The target is a DUF3037 domain-containing protein, with the sequence: MSESYFYEYAVIRLVPRVEREEFLNVGIIMFCKRPCFLKAKHHINTAKLSQFEHELELADIERNLEAFHKICIGGKPGGPMAQEDHVSRFRWLTAERSSSIQTSRPHHGFSTDLEKTLERLFEELVM

The starting binder is a nanobody, numbered sequentially along its chain: QVKLEESGGGSVQTGGSLRLTCAASGRTSSIYMMGWFRQAPGKEREFVSGILVSGDKAGYADSVKGRFTISRDNAKNTVDLQMNSLKPEDTAIYYCAATTTDDGRFSADDVKYWGQGTQVTVSS

The predicted pose of the binder on its target:
Amino acid sequence: MSESYFYEYAVIRLVPRVEREEFLNVGIIMFCKRPCFLKAKHHINTAKLSQFEHELELADIERNLEAFHKICIGGKPGGPMAQEDHVSRFRWLTAERSSSIQTSRPHHGFSTDLEKTLERLFEELVM
Amino acid sequence: QVKLEESGGGSVQTGGSLRLTCAASGRTSSIYMMGWFRQAPGKEREFVSGILVSGDKAGYADSVKGRFTISRDNAKNTVDLQMNSLKPEDTAIYYCAATTTDDGRFSADDVKYWGQGTQVTVSS
Repeated sequence: MSESYFYEYAVIRLVPRVEREEFLNVGIIMFCKRPCFLKAKHHINTAKLSQFEHELELADIERNLEAFHKICIGGKPGGPMAQEDHVSRFRWLTAERSSSIQTSRPHHGFSTDLEKTLERLFEELVM
Repeated sequence: QVKLEESGGGSVQTGGSLRLTCAASGRTSSIYMMGWFRQAPGKEREFVSGILVSGDKAGYADSVKGRFTISRDNAKNTVDLQMNSLKPEDTAIYYCAATTTDDGRFSADDVKYWGQGTQVTVSS
């Protein structure tokens, strides 16, 4: 009945101190080439974050996540990378890097309702 | 109680082709998806390709898209992976994988049944 779409997702990770290689799951980014789908959701569990030794301010973390979301959404406000197509934006956002905001490696699946799948992944892996 | 058996691995030169086959036996009516993962030395097992048994929909990792083709014979419960234009970086142990949950996820952690693996070696 419903058409299935092949998707990828990655877990968005907050890395309080990169050299310790510890992280907290704070979001999901999800991608499908056809239909054109690139969306992310985040939530910072401040109680869990407080258990890490770090020097980050919550406002700085939120600012970095906002920049991540702007690239995800696309358009001039997100800067040069945000002006690339959604495939390039996903690959850039999920590329390996040494920063306080990172992602897991992409995971794969099939879905008949991409929005519902995003909500389920977010609930199971972040909340 | 599903058993997965791979065949078709071997050695080829860069640019060559191989065809892997995975045969499923046992309680195969419970299988939702089948596919292939691979593991190179020193790396984690990674997704290569997957196929829905109910809808004949296939998906591919970016690194193999356009070069590999997955196909399924529902009557025989087999899944084939045609690998063309092989590169040295395709060298790995290839594992057949199957899931039984209908939530659509096909990460390594979602796989219920694994084959024993078949070696693919691509030389320069």

All structures and changes in binding described here come from prediction, not from measurement.

The first variant carries D103E, F106L and D110S, all in CDR3. In the parent sequence, meaning the best design so far, the backbone of Asp103 hydrogen-bonds to target Arg120, Phe106 pairs backbone to backbone with target His108, and Asp110 has no lasting contact. With these mutations, predicted binding comes out far weaker than for the parent sequence. No reliable bound structure emerges, and the loss cannot be assigned to any one mutation.

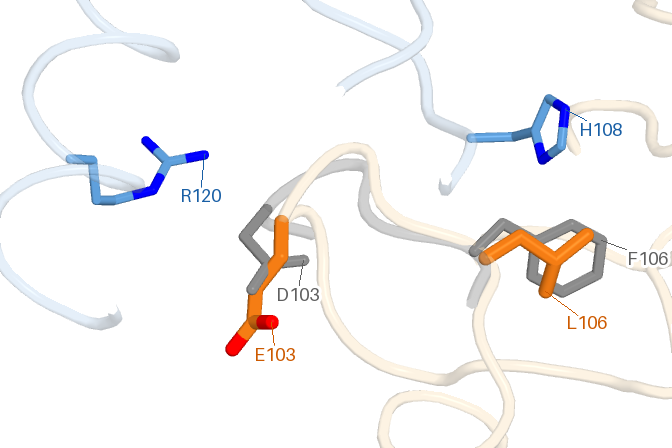
F106L and D103E laid onto the parent's pose near target His108 and Arg120, with old side chains gray, new ones orange and target residues blue. Throughout, dashed lines are the polar contacts of just the one model drawn; the text goes by what most predictions agree on, which may be fewer bonds.

The next variant combines K57H in CDR2 with G104N and R105I in CDR3. Lys57 forms a salt bridge with target Glu3 and rests on target Phe110, whose backbone pairs with that of Gly104. The binder's Arg105 lies against target Leu121 and bridges to Glu124, although it is also near the like-charged Arg120. Predicted affinity following these mutations decreases sharply relative to the parent sequence. The model finds no dependable pose, perhaps because two salt bridges and a flexible glycine are given up at once.

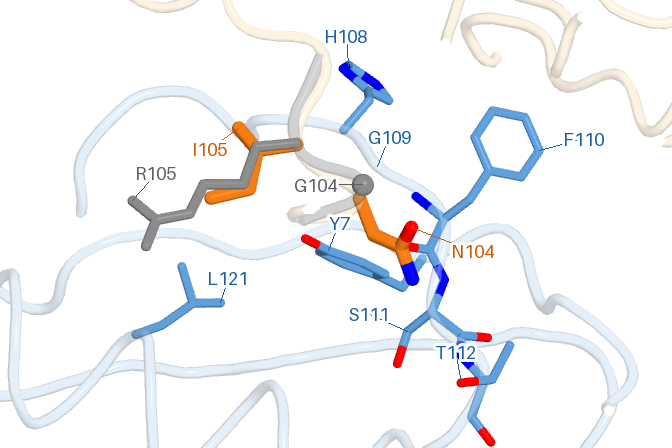
R105I and G104N laid onto the parent's pose, with target residues including His108, Phe110 and Leu121.

M33T alters a CDR1 methionine that touches target Phe110. The M33T form of the binder is predicted to grip the target more tightly. Thr33 still touches Phe110, while Lys57 trades its salt bridge with target Glu3 for contact with Ser4, and Asp103 loses its bond to target Arg120. A shorter side chain may let the ring settle more comfortably, though the contacts do not clearly explain the gain. This variant becomes the parent sequence.

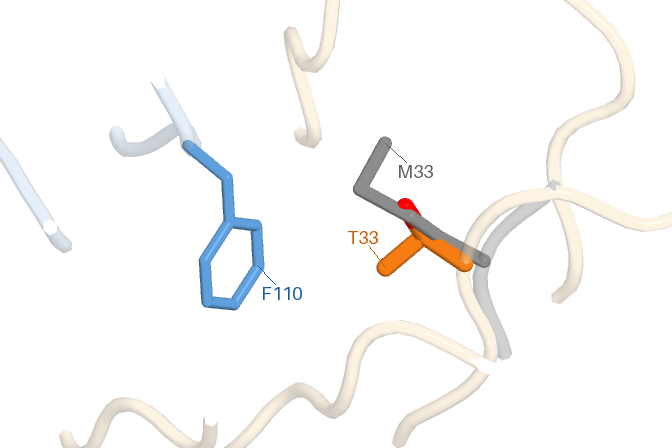
M33T beside target Phe110.

G50L and L52M in CDR2 are now joined by S107D in CDR3. Gly50 only grazes target Phe110, Leu52 lies against it, and Ser107 touches and hydrogen-bonds to target His107. With these mutations, computed binding is much weaker than for the parent sequence. Leu50 reaches target Phe6 and Phe110, Met52 touches Ser4 and Phe110, and Asp107 keeps the bond to His107. Thr33, however, loses Phe110, and Lys57 and Asp103 revert to their starting partners. Crowding around the ring is one possible cause; added contacts need not mean a better fit.

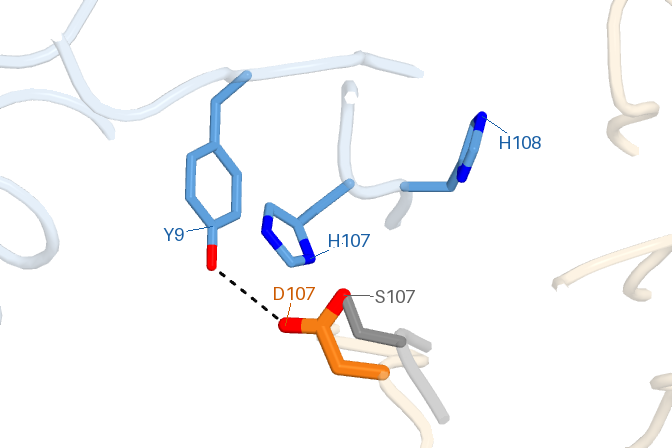
S107D with target Tyr9, His107 and His108.

Another variant carries K57L, A58T and D103E. Lys57 lies along target Ser4, Tyr5 and Phe110, while Ala58 brushes Phe6 and Phe110, and Asp103 brushes Phe110 and Arg120. Modelled affinity following these mutations falls far below that of the parent sequence. The binder shifts, placing Leu57 on target His108 and Gly109 and Glu103 in a salt bridge with target Arg34, while Thr58 stays peripheral. CDR3 loses its bonds to target Phe110 and His107 and its contact with Leu121, which probably outweighs the new salt bridge.

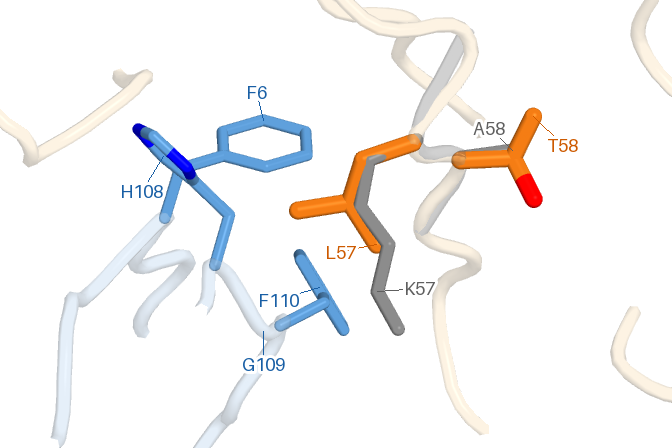
K57L and A58T with target Phe6, His108, Gly109 and Phe110, the parent binder laid onto the new pose.

K57L appears again with G55K and F106L. Gly55, in CDR2, has no stable partner, Lys57 lies on target Ser4, Tyr5 and Phe110, and Phe106 pairs with the backbone of target His108. This form of the binder is predicted to grip the target less tightly. It docks differently: Lys55 meets target His108, Leu57 meets Phe6, His108 and Gly109, and Leu106 pairs with the Ser4 backbone while touching Tyr5, Phe6 and Phe110. The new arrangement seems a poor replacement for the original pairing with the target strand.

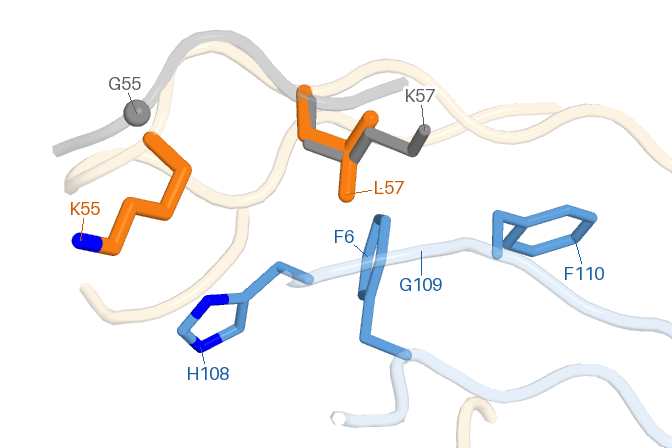
K57L and G55K with target Phe6, His108, Gly109 and Phe110, the parent binder laid onto the new pose.

F106L is then made alone, at the residue whose backbone pairs with target His108. With F106L, predicted binding comes out weaker than for the parent sequence. The backbone bond survives, Leu106 touches target Phe110, and Lys57 regains its salt bridge with target Glu3. These contacts do not account for the loss; the aromatic ring may help hold CDR3 in shape.

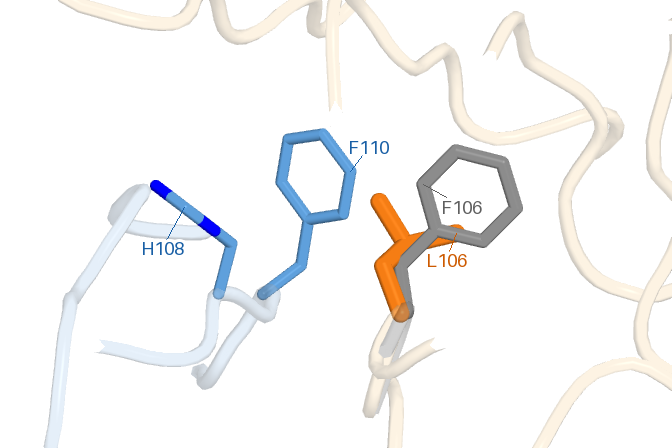
F106L beside target His108 and Phe110.

The following variant combines I51F in CDR2 with R105K and F106W. Ile51 hardly reaches target Phe110, the binder's Arg105 engages target Leu121 and Glu124, and Phe106 pairs with target His108. Computed affinity following these mutations decreases greatly from that of the parent sequence. No trustworthy pose is found, although lysine keeps the charge and tryptophan the aromatic character. Shape may matter as much as chemical class, but Phe51 could equally be responsible.

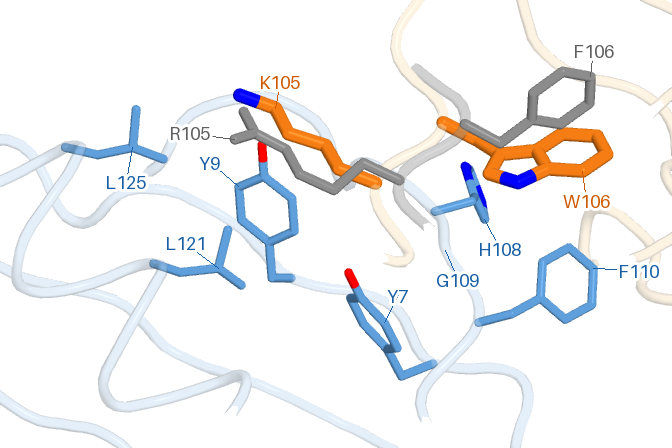
R105K and F106W laid onto the parent's pose, with target residues including Tyr7, His108 and Leu121.

A58M, R105I and F106Q come next, replacing an alanine at the edge of target Phe6 and Phe110, the arginine that bridges to target Glu124, and the phenylalanine paired with target His108. This form of the binder is expected to grip the target far less tightly. Its position on the target is uncertain. Losing a charge and a ring from neighboring CDR3 positions is a plausible cause, though Met58 may contribute.

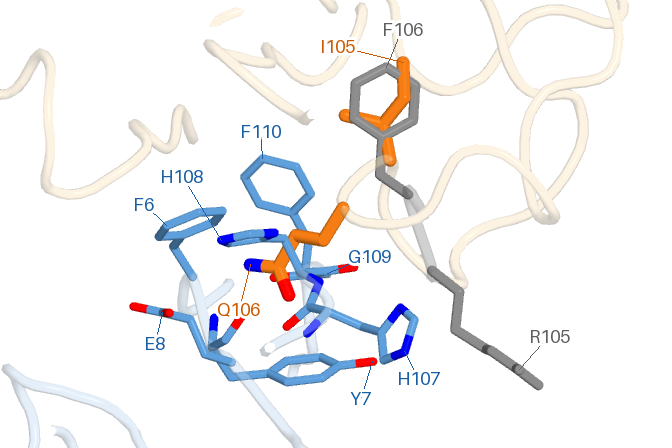
R105I and F106Q laid onto the parent's pose, with target residues including Phe6, Tyr7 and His108.

L52A, R105N and S107F affect three separate contacts: Leu52 with target Phe110, the binder's Arg105 with target Leu121 and Glu124, and Ser107 with target His107. With these mutations, modelled binding comes out much weaker than for the parent sequence. No convincing complex forms. Alanine offers less nonpolar surface, asparagine is short and neutral, and phenylalanine lacks serine's hydroxyl, so each could play a part.

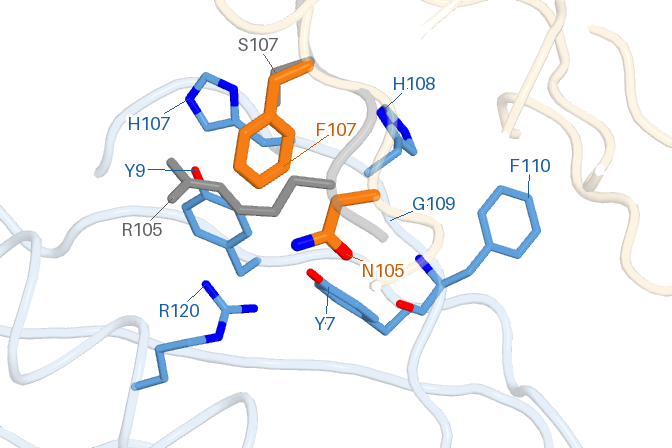
R105N and S107F laid onto the parent's pose, with target residues including Tyr9, His107 and Arg120.

A further variant carries L52W, F106H and S107L, at residues that meet target Phe110, His108 and His107, respectively. Predicted affinity following these mutations drops steeply relative to the parent sequence. The binder again has no well-defined pose. Extra bulk at 52 and 107 may obstruct the approach, but its effect cannot be separated from that of the more polar ring at 106.

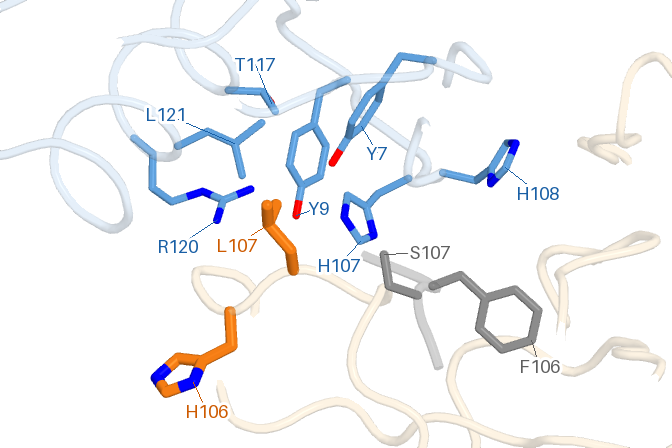
S107L and F106H laid onto the parent's pose, with target residues including Tyr9, His107 and His108.

G104A adds one methyl group to the residue that pairs with the backbone of target Phe110. The G104A form of the binder is predicted to grip the target far less tightly. No reliable pose remains. Glycine fits tight spaces and adopts backbone angles unfavorable to other residues, and either property may be needed for this pairing.

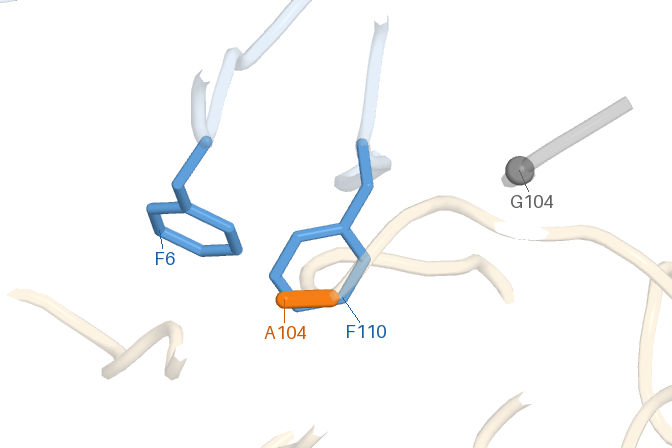
G104A laid onto the parent's pose near target Phe6 and Phe110.

G55K, K57L and D103E are next brought together. Gly55 has no lasting contact, Lys57 rests on target Ser4, Tyr5 and Phe110, and Asp103 skims Phe110 and Arg120. With these mutations, computed binding comes out stronger than for the parent sequence. Lys55 hydrogen-bonds to the backbone of target Ser2, and Leu57 keeps all three of the lysine's partners. Glu103 sits near the like-charged target Glu124, while a similar repulsion between the binder's Asp62 and target Glu8 disappears. An added anchor and a nonpolar side chain against aromatic residues may explain the gain, though this comparison cannot divide the credit. All three mutations enter the parent sequence.

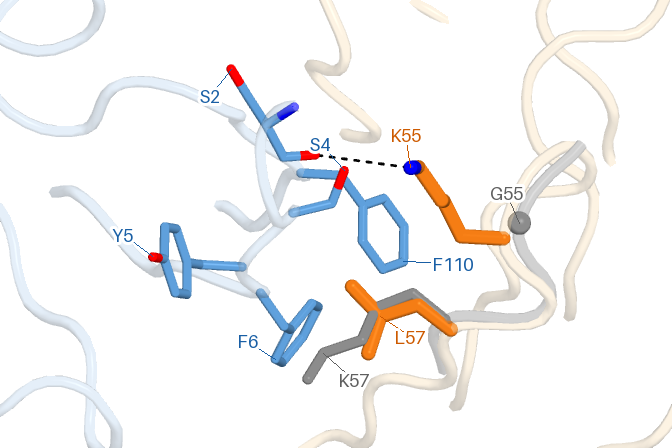
K57L and G55K with target Ser2, Ser4, Tyr5, Phe6 and Phe110.

G104R returns to the glycine paired with the backbone of target Phe110. Predicted affinity following G104R decreases relative to the new parent sequence. Arg104 only brushes target Tyr7, Gly109, Phe110 and Arg120, and the backbone bond is gone. The binder's Arg105 gains contact with target Tyr9 and Glu103 leaves target Glu124, but Ser107 loses its bond to target His107. As with alanine, a side chain here appears to disturb the loop's fit against the strand.

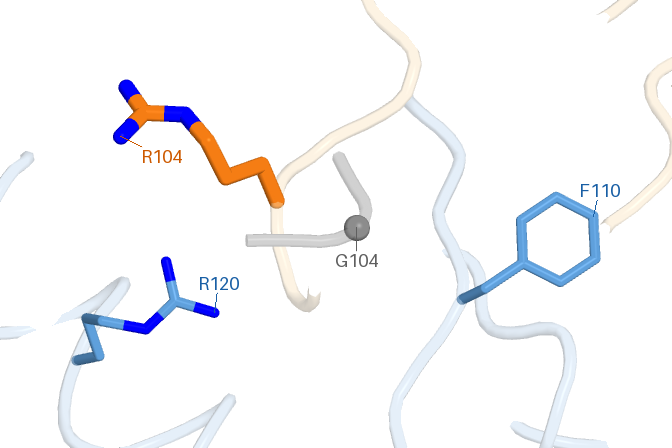
G104R near target Phe110 and Arg120.

A58T is made singly, at the alanine that just reaches target Phe6 and Phe110. The A58T form of the binder is predicted to grip the target about as tightly as the parent sequence, which is retained. Thr58 is just as peripheral, which probably explains the tolerance. This variant differs from the much poorer K57L, A58T and D103E combination only by G55K, suggesting that Lys55 helps hold the pose in this background.

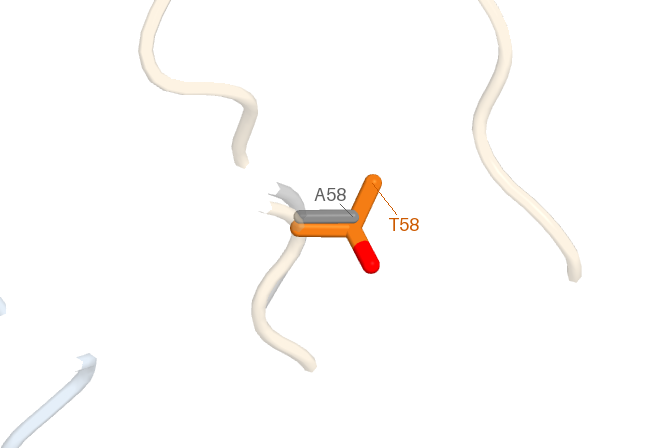
A58T, with no target residue close enough to be drawn.

V111M changes a CDR3 valine that has no persistent contact with the target. With V111M, modelled binding comes out weaker than for the parent sequence. Met111 makes no steady contact either, yet its neighbors rearrange. The binder's Arg105 meets target Tyr9, Phe106 leans on target His108 and Phe110, Glu103 leaves target Glu124, and Ser107 loses its bond to target His107. The effect is probably indirect, through the shape of the loop.

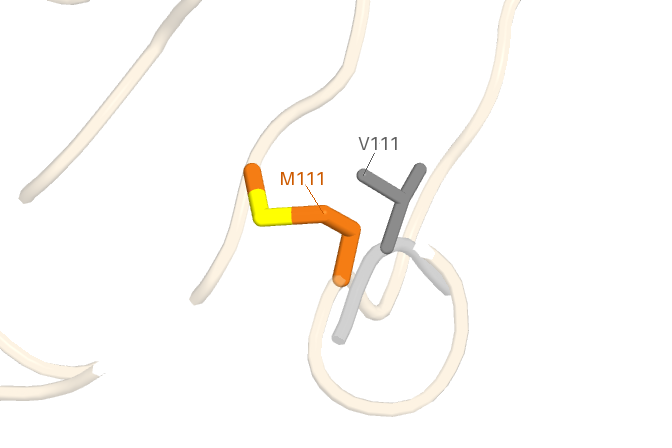
V111M, with no target residue close enough to be drawn.

R105L replaces the arginine that lies on target Leu121 and bridges to Glu124. Computed affinity following R105L falls sharply from that of the parent sequence. No dependable pose is found. Leucine could supply nonpolar contact but no salt bridge, and since the lysine variant also fared poorly, albeit with other mutations, arginine's reach and geometry may matter along with its charge.

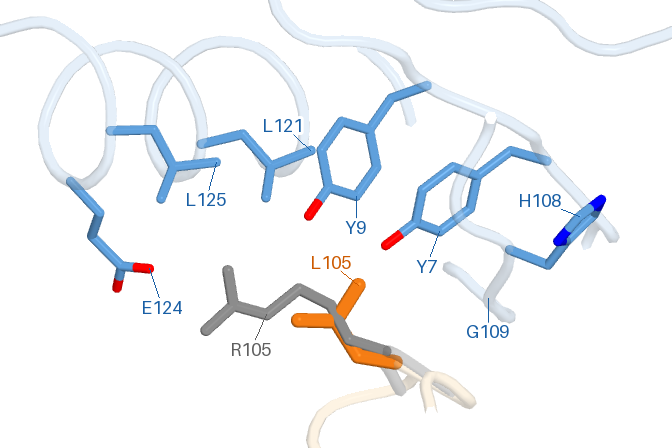
R105L laid onto the parent's pose, with target residues including Leu121, Glu124 and Leu125.

The best design overall carries M33T, G55K, K57L and D103E. It has a confidently modelled interface and is predicted to bind far more strongly than the starting nanobody. Its sequence is: QVKLEESGGGSVQTGGSLRLTCAASGRTSSIYTMGWFRQAPGKEREFVSGILVSKDLAGYADSVKGRFTISRDNAKNTVDLQMNSLKPEDTAIYYCAATTTDEGRFSADDVKYWGQGTQVTVSS

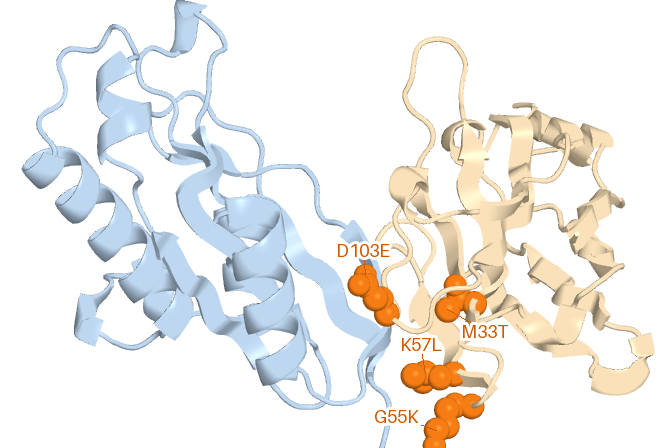
The whole final complex, with the target pale blue, the binder pale orange and the side chains that differ from the start as orange spheres.

Against this target, the predictions favor a CDR3 that pairs with the strand running from target His107 to Phe110. The preferred residues are glycine at 104, arginine at 105 to span target Leu121 and Glu124, and phenylalanine at 106. Serine at 107 supplies a hydrogen bond to target His107, although it is never varied alone, and valine at 111 seems to support the loop.

Around target Phe110, the predictions favor modest side chains: threonine at 33 and leucine at 52 and 57, with Leu57 accompanied by Lys55, which reaches target Ser2, and by Glu103. Position 58 accepts alanine or threonine. The framework, left unchanged, adds Phe47 against target Phe6 and His108, and salt bridges from Asp62 to target Arg91 and from Glu44 to the target's own Arg105. The changes to avoid are a side chain at 104, loss of the arginine at 105 or the phenylalanine at 106, and probably extra bulk around target Phe110.